Researcher: The target is a DUF3310 domain-containing protein: MSNNKYDRTIYGKDGNTAIVDVYRVLDAFNVDDPCLQHLIKKALCSGIRGHKDKRQDLQDIIDSANQAMALFNDKDVLTKKLQE

The starting binder is an antibody Fv: VH: QVQLVQSGGEVKKPGASVKVSCKASGYIYPNAIISWVRQAPGQGLEWMGWIDLDDDYTNYEQKFQGRVTMTTDTSTGTAYMELRSLTSDDTAVYYCARPPGGPGGSINRHTGGVWGQGTTVTVSS VL: DIQLTQSPDSLAVSLGERATINCKSSQSLLHINNQKNRLAWYQQKPGQPPKLLIYWASTRASGVPDRFSGSGSGTDFTLTISSLQAEDVAVYYCQQSLDYPLTFGGGTKVDIK

A model of the two together, with the target as the first chain:
């Protein structure tokens, strides 16, 4: 059993349970875009790491969404930074 | 261009600790996953764990649990791996690796697409 | 833990001939939600870090020559070098990413006959 602060029990439609974390949720939904991965992690985990900076979590979500849109509109800018 | 640059090689005595750094250049995503993999002389590859650069979430291989601490400095994009209570069995090249990224591709976040150059750690009496 | 068994341990192939490397998993690597096999192949030349060749069993990484191909599904996977070049002398590793701990095969050394 994982001892991670991000671990959660979910109830399946069949009534069974599973322990997941955000990374397993990302895998289950095939979220491969790094910007969307970061956005979803911040959205699901906001406030779990304590209430250190909810404003910063919201700003990180906004930044990740903007980066995802920039990738969609101008792949050359992001590709140069990632070198893929 | 994404590159991972690791700290230089080290010679340690049994019982000491080593801390290896891995700095990403050209990095743009704050939530990058860095895996640590080691290779003893003439041996295969051994996964040690990974860390999310965005926070303190880690996943360690069981044999290293209790001896390894992975940390980050998000302001510099640097990951650190500290291995304590060294023995001669810990003599190896230590690599950091991150998944490939980029537009138009699906990417397994646990696949080592970019690797650091390696840091040789020698543990000898 | 998911164990990966590579065969052969070493292989000598004439220049221009086909090299075939096998990787067998102790359990299926097929991800149930996207039907992708969570297996990768790496090339490691002496004194260098590993280099990713193939991910998801059959998808060639960017910049990898067409002579490298991956195939297989479930528990049985193959890396094929269709026409061996001198620069292909290396050790090749498979790696699974379906479940923790992430594990590697033991490696297959490829040399020129």
């Amino acid at each position: 059993m994982s001892n991670n602060k991000y671990d959660r029990t979910i109830y399946g439609k069949d009534g069974n349970t599973a322990i997941v974390d955000v990374y397993r949720v990302l895998d289950a939904f095939n979220v491969d875009d790094p910007c969307l991965q970061h956005l979803i992690k911040k959205a699901l985990c906001s406030g779990i790491r304590g209430h250190k900076d909810k404003r910063q979590d919201l700003q990180d979500i906004i930044d990740s969404a903007n980066q995802a849109m920039a990738l969609f509109n101008d792949k050359d800018v992001l590709t140069k930074k990632l070198q893929e | 261009q994404v590159q991972l640059v690791q700290s230089g090689g080290e010679v340690k005595k049994p019982g000491a600790s080593v801390k290896v750094s891995c700095k990403a250049s050209g990095y743009i995503y704050p939530n990058a996953i860095i895996s640590w993999v080691r290779q003893a002389p003439g041996q295969g590859l051994e996964w040690m764990g990974w860390i999310d650069l965005d926070d303190d979430y880690t996943n360690y291989e069981q044999k290293f649990q209790g001896r390894v601490t992975m940390t980050t400095d998000t302001s510099t994009g640097t990951a650190y791996m500290e291995l304590r209570s060294l023995t001669s069995d810990d003599t190896a090249v230590y690599y950091c690796a991150r998944p490939p990224g980029g537009p138009g591709g699906s990417i397994n976040r646990h696949t080592g697409g970019v690797w650091g150059q390696g840091t040789t750690v020698t543990v000898s009496s | 833990d998911i164990q990966l068994t590579q065969s052969p341990d070493s292989l000598a192939v004439s220049l221009g001939e086909r090299a075939t490397i096998n990787c067998k998993s102790s359990q299926s690597l097929l991800h149930i939600n996207n039907q992708k096999n969570r297996l990768a192949w790496y090339q490691q030349k002496p004194g260098q870090p590993p280099k990713l060749l193939i991910y998801w069993a059959s998808t060639r990484a960017s910049g990898v020559p067409d002579r490298f191909s991956g195939s297989g599904s479930g528990t049985d996977f193959t890396l094929t070098i269709s026409s061996l070049q001198a620069e292909d002398v290396a050790v090749y590793y498979c790696q699974q990413s379906l479940d923790y701990p992430l594990t590697f095969g033991g490696g297959t050394k490829v040399d020129i006959k």

Where does it sit?

Modeller: On a largely helical face bearing target Tyr23, Asp27, Pro34, His38 and Lys41. All structures and outcomes here are computed predictions of the interface, not measurements. Numbering is sequential along each chain. Binder residues carry HC (heavy chain) or LC (light chain); unprefixed residues are the target's.

Researcher: The starting design is the reference. Take HC Y29I, D54L, D55F and P100A. HC Tyr29 rests on Pro34 and Leu82, both CDR-H2 aspartates pair with Lys41 and Arg49, and HC Pro100 has no steady partner. Would this be considered affinity-maturing?

Modeller: No, predicted affinity stays flat. HC Ile29 keeps Pro34, HC Leu54 meets His38, and HC Phe55 lies against Tyr6, Lys41 and Cys45. Nonpolar packing may offset the lost salt bridges.

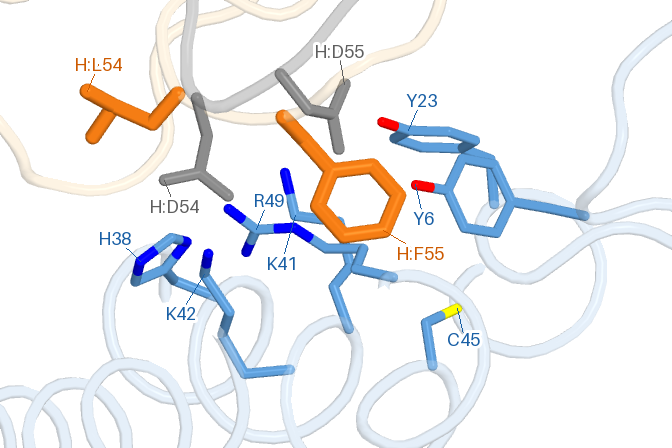
HC D55F and D54L near Tyr6, His38 and Lys41, with old side chains gray, new ones orange and target residues blue. Each close-up shows one of several predicted models, with close polar atoms joined by dashes; the description keeps to bonds found in a majority of the models.

Researcher: With HC W50V and G101V, where HC Trp50 packs against Tyr23 and HC Gly101 grazes Leu82, is the variant a weaker or stronger partner?

Modeller: Weaker, by prediction. Neither valine holds a contact. HC Ile33 reaches Tyr23 as the pose shifts, but probably cannot replace a broad aromatic ring.

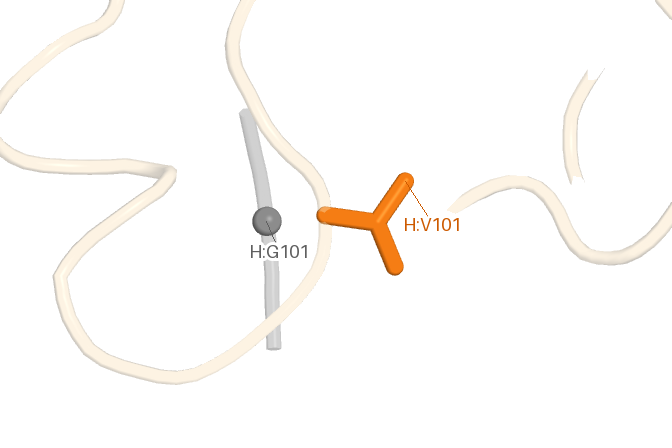
HC G101V, with no target residue close enough to draw.

Researcher: Consider HC Y57F, G102S and P103G with LC N34S. HC Tyr57 contacts Tyr6 and Tyr23 and hydrogen-bonds to Asp21. HC Gly102 brushes Leu82, HC Pro103 meets Leu71, and LC Asn34 bonds to Asn30. Favourable or unfavourable?

Modeller: Neither; it looks neutral in the model. HC Phe57 keeps the packing, suggesting the hydroxyl is dispensable. The edited CDR-H3 positions lose contact and LC Ser34 only skims Asn30, while LC Arg38 gains a salt bridge to Asp27.

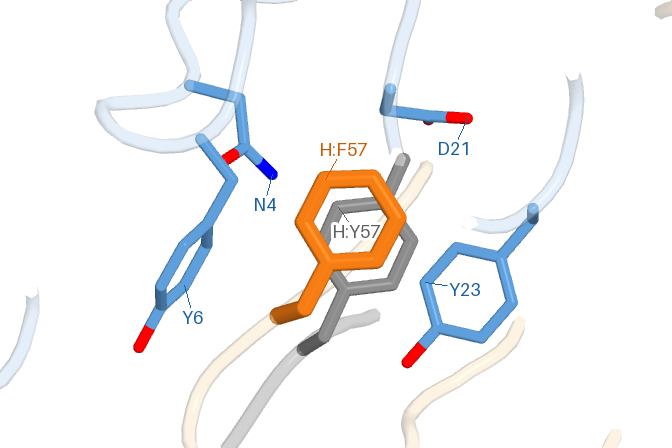
HC Y57F among Asn4, Tyr6, Asp21 and Tyr23.

Researcher: Is binding worse or better with HC Y57L, G101H, P103Q and S106K? The first three sites are as described, and HC Ser106 grazes Asp32.

Modeller: Neither; computed binding is about unchanged. HC Leu57 still covers Tyr6 and Tyr23, HC His101 reaches Leu82, and HC Gln103 largely disengages. HC Lys106 bonds through its backbone to Gln37 but sits near the like charge of Lys41. Gains and losses may cancel.

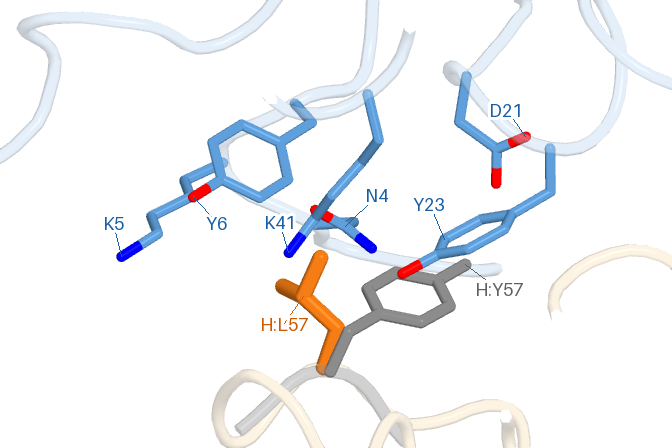
HC Y57L beside Tyr6, Asp21 and Tyr23.

Researcher: HC Asn31 lies against His38, and LC Asn34 bonds to Asn30. Could HC N31H with LC N34S cost some grip?

Modeller: No, the predicted grip tightens, and this becomes the reference. HC His31 keeps His38, while LC Ser34 nearly leaves Asn30. In the shifted pose, LC His31 and LC Arg38 engage Asp27 in place of HC Arg109. That may explain the gain, though neither edit is isolated.

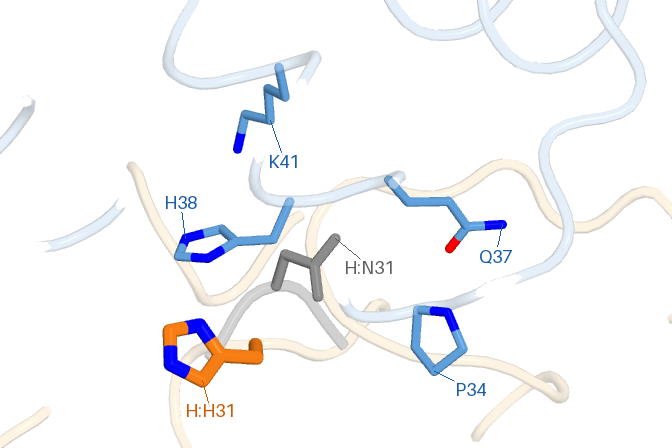
HC N31H near Pro34, Gln37, His38 and Lys41.

Researcher: What are HC Y27E and G104H likely to do? Neither old residue has a steady contact.

Modeller: Likely nothing, the model says. Neither replacement finds a partner.

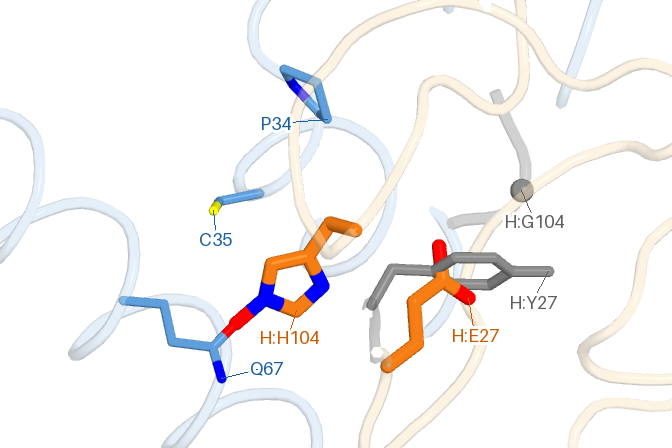
HC G104H and Y27E, shown with Pro34, Cys35 and Gln67.

Researcher: Would HC I28V, T58D and G102R with LC N33L mature affinity? HC Ile28 is now free, HC Thr58 bonds to Asn3, and HC Gly102 brushes Pro34. In CDR-L1, LC Asn33 hydrogen-bonds to the Ala28 backbone and to Asn30.

Modeller: No, predicted affinity erodes sharply. No reliable pose emerges, so contacts cannot explain it. Leucine's inability to form side-chain hydrogen bonds is one possible cause.

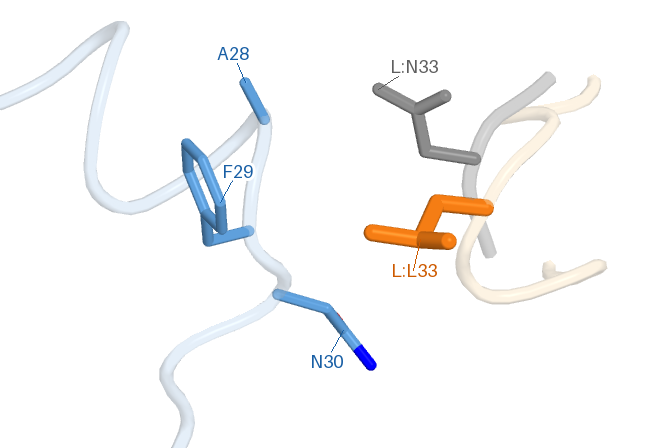
LC N33L beside Ala28, Phe29 and Asn30.

Researcher: Is the HC S106K, LC N33W variant weaker or stronger? HC Ser106 skims Gln37, and LC Asn33 holds Ala28 and Asn30.

Modeller: Much weaker, it appears from the prediction. HC Lys106 meets Asp32, LC Trp33 moves to Phe29, and the light chain loses Asp27. The lysine was tolerated in an earlier combination, so I suspect the bulky tryptophan.

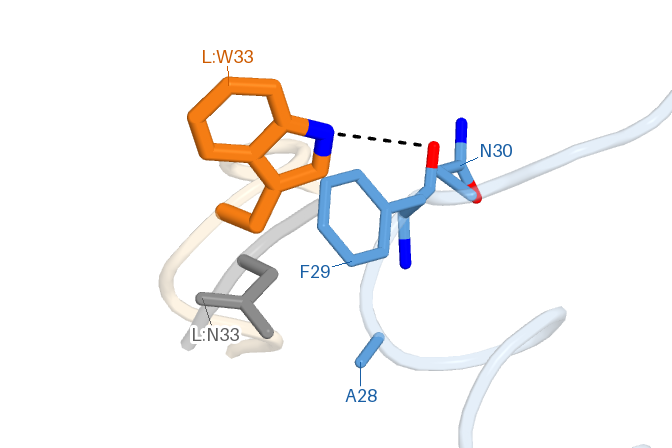
LC N33W alongside Ala28, Phe29 and Asn30.

Researcher: State whether HC G102H with G104W is favourable. HC Gly102 just reaches Pro34, and HC Gly104 has no partner.

Modeller: It looks neutral as modelled. Neither ring settles on the target, so the bulk apparently adds nothing.

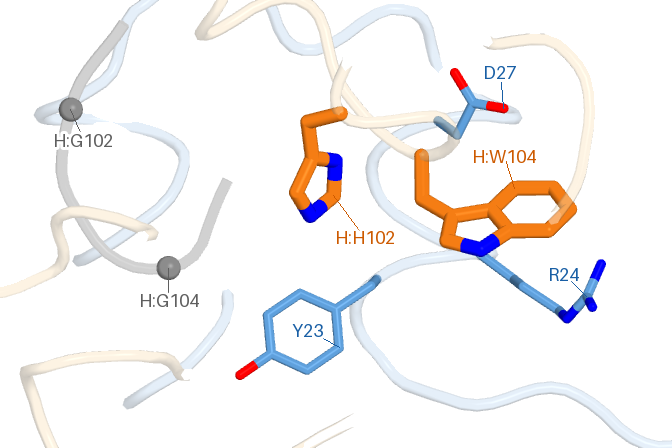
HC G104W and G102H, shown with Tyr23, Arg24 and Asp27.

Researcher: Worse or better with HC Y27D, I28Y, P103Q and S106N? Of the old residues, only HC Ser106 makes even light contact, with Gln37.

Modeller: Neither, in prediction. The CDR-H1 replacements stay free. HC Gln103 meets Leu71, and HC Asn106 bonds to Gln37 and the Asp32 backbone, yet these new contacts bring no clear gain.

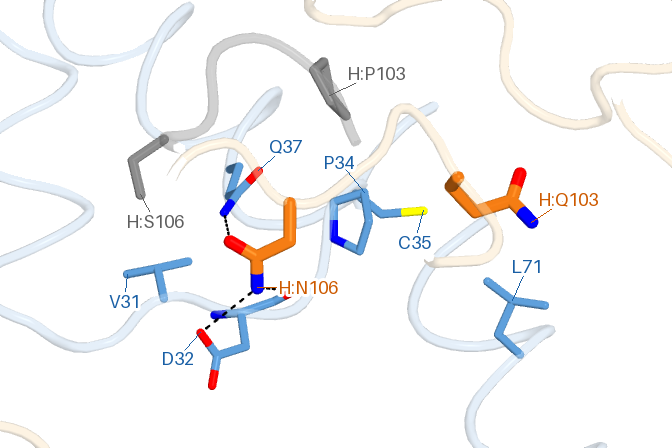
HC S106N and P103Q near Asp32, Gln37 and Leu71.

Researcher: Could HC D55N, T58E and P103M with LC N33L cost grip? HC Asp55 engages Tyr6, Lys41 and Arg49, HC Thr58 bonds to Asn3, HC Pro103 is free, and LC Asn33 holds Ala28 and Asn30.

Modeller: Yes, the modelled grip loosens. HC Asn55 and HC Glu58 make only glancing contact, and HC Met103 none. LC Leu33 meets Phe29 and Asn30 without hydrogen bonds. Lost polar contacts probably add up, and asparagine lacks the packing phenylalanine offered at HC 55.

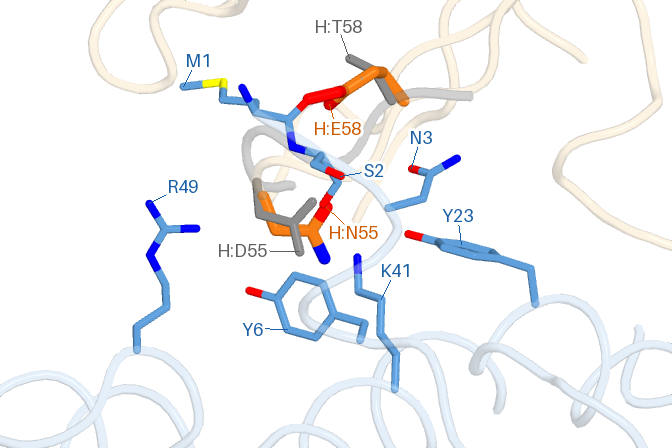
HC D55N and T58E near Asn3, Tyr6, Lys41 and Arg49.

Researcher: What are HC T58V and S106E likely to do, given the old contacts with Asn3 and, faintly, Gln37?

Modeller: Likely nothing to predicted binding. HC Val58 loses the Asn3 bonds and HC Glu106 is unpartnered. Those bonds may be expendable, or offset by HC Arg109 regaining Asp27.

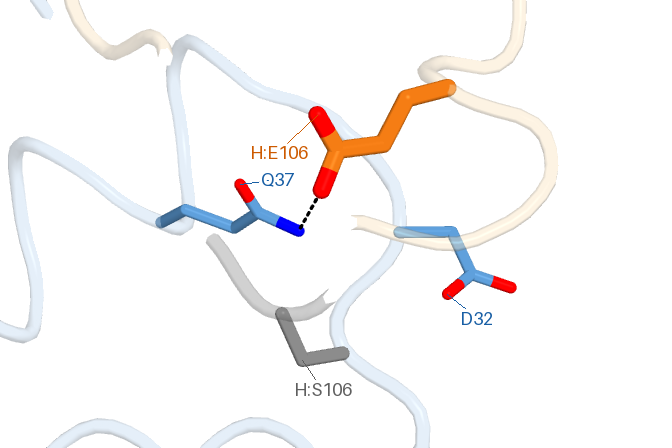
HC S106E, shown with Asp32 and Gln37.

Researcher: Would HC I28L with G102S be affinity-maturing? HC Ile28 is free, and HC Gly102 brushes Pro34.

Modeller: No, computed affinity stays flat. HC Tyr29 picks up Pro34, but neither new side chain engages the target.

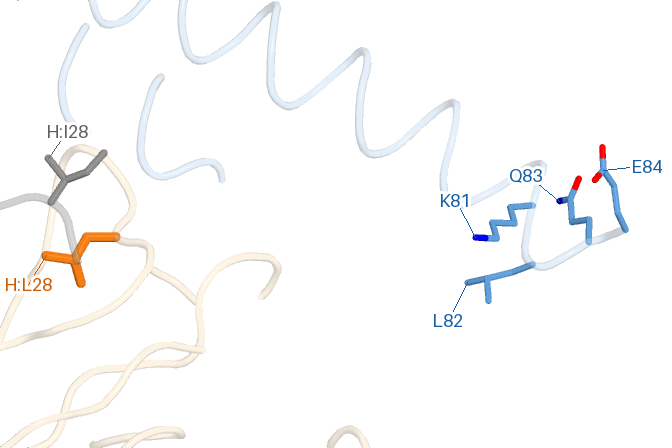
HC I28L, shown with target residues Lys81 to Glu84.

Researcher: Weaker or stronger with HC Y27S and Y57S? HC Tyr27 has no partner, while HC Tyr57 covers Asn3, Lys5, Tyr6 and Tyr23 and bonds to Asp21.

Modeller: Weaker, the prediction suggests. HC Ser27 stays free, and HC Ser57 hardly reaches either tyrosine. Since designs with phenylalanine or leucine there held level, HC 57 probably needs hydrophobic bulk.

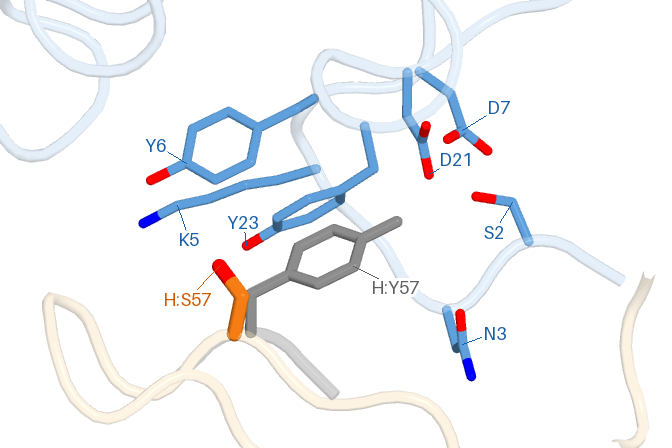
HC Y57S near Tyr6, Asp21 and Tyr23.

Researcher: State whether HC I28P with A32L is favourable. Neither of these CDR-H1 residues has a steady contact.

Modeller: Favourable in the model, making this the reference. The HC Pro28 backbone bonds to Gln67, while HC Leu32 stays off the target. With the pose shifted, HC Tyr29 gains Pro34 and HC Tyr60 gains Met1. Proline restricts the backbone, so the pair may shape the loop.

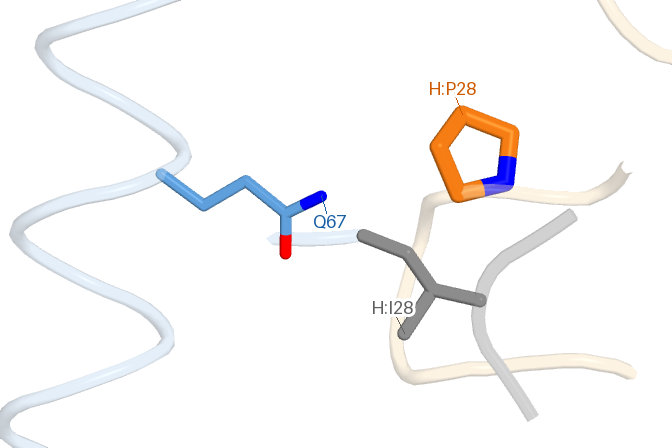
HC I28P beside Gln67.

Researcher: Worse or better with HC P28H, Y29S, P103W and G104N? HC Pro28 bonds to Gln67, and HC Tyr29 covers Pro34, Cys35 and Leu71. HC Pro103 now meets Arg24 and Asp27, and HC Gly104 shares a backbone bond with Tyr23.

Modeller: Worse, as predicted. HC His28, HC Ser29 and HC Asn104 keep only faint contacts. HC Trp103 moves to Leu71, Phe72 and Lys75, apparently too little to repay the lost packing and backbone bonds.

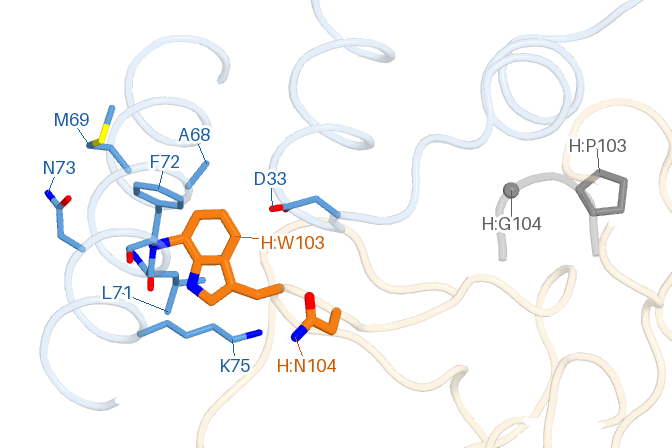
HC P103W and G104N near Leu71, Phe72 and Lys75.

Researcher: Could HC H31N, G102T and S106N with LC D99I cost grip? HC His31 rests on His38, HC Gly102 and HC Ser106 graze Asp27, and LC Asp99 forms a salt bridge with Arg24.

Modeller: No, the computed grip tightens, so these edits stay. The restored HC Asn31 keeps His38 and now bonds to Gln37 and the Pro34 backbone. HC Thr102 is free and HC Asn106 nearly so. LC Ile99 gives up the salt bridge, but the LC Leu98 backbone bonds to Arg24, and that of HC Gly105 to Gln37. The added hydrogen bonds plausibly help, though no edit earns sole credit.

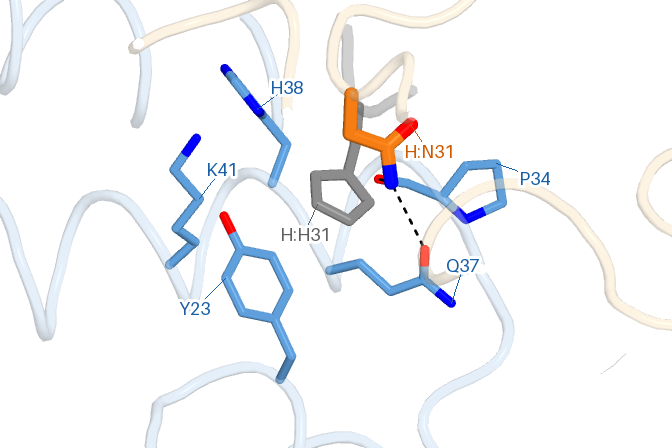
HC H31N near Pro34, Gln37 and His38.

Researcher: Which design is best overall?

Modeller: That last one, predicted to bind far better than the start. It carries HC I28P, A32L, G102T and S106N, with LC N34S and D99I: VH: QVQLVQSGGEVKKPGASVKVSCKASGYPYPNLIISWVRQAPGQGLEWMGWIDLDDDYTNYEQKFQGRVTMTTDTSTGTAYMELRSLTSDDTAVYYCARPPGTPGGNINRHTGGVWGQGTTVTVSS VL: DIQLTQSPDSLAVSLGERATINCKSSQSLLHINSQKNRLAWYQQKPGQPPKLLIYWASTRASGVPDRFSGSGSGTDFTLTISSLQAEDVAVYYCQQSLIYPLTFGGGTKVDIK

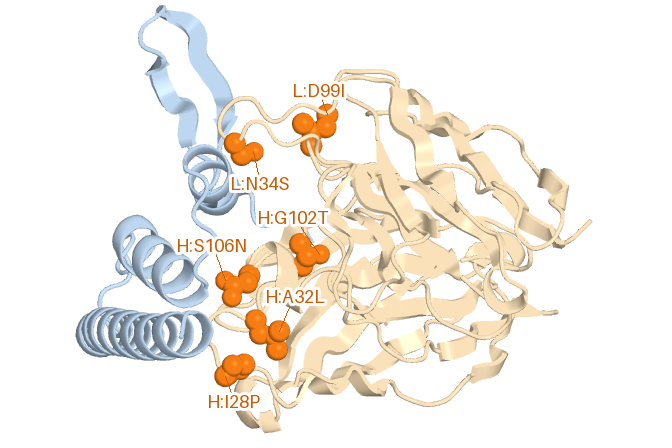
The final complex, target pale blue and binder pale orange, with side chains that differ from the start as orange spheres.

Researcher: What does this target want from a binder?

Modeller: The predictions favour large hydrophobic side chains at HC 50 and 57 against Tyr23 and Tyr6, and at HC 29 over Pro34. Aspartates at HC 52, 54 and 55 complement Lys41, although a design with nonpolar residues at the latter two holds level. HC Pro28 with HC Leu32 suits CDR-H1, and in that setting HC Asn31 bonds to Pro34 and Gln37. On the light chain, they favour LC His31 and LC Arg38 at Asp27, and the small, polar LC Asn33 at Ala28 and Asn30.

They argue against shrinking those hydrophobic anchors or putting leucine or tryptophan at LC 33. Acids at HC 58 are also suspect, though they appear only alongside LC N33L. Extra bulk in CDR-H3 offers little predicted benefit by itself.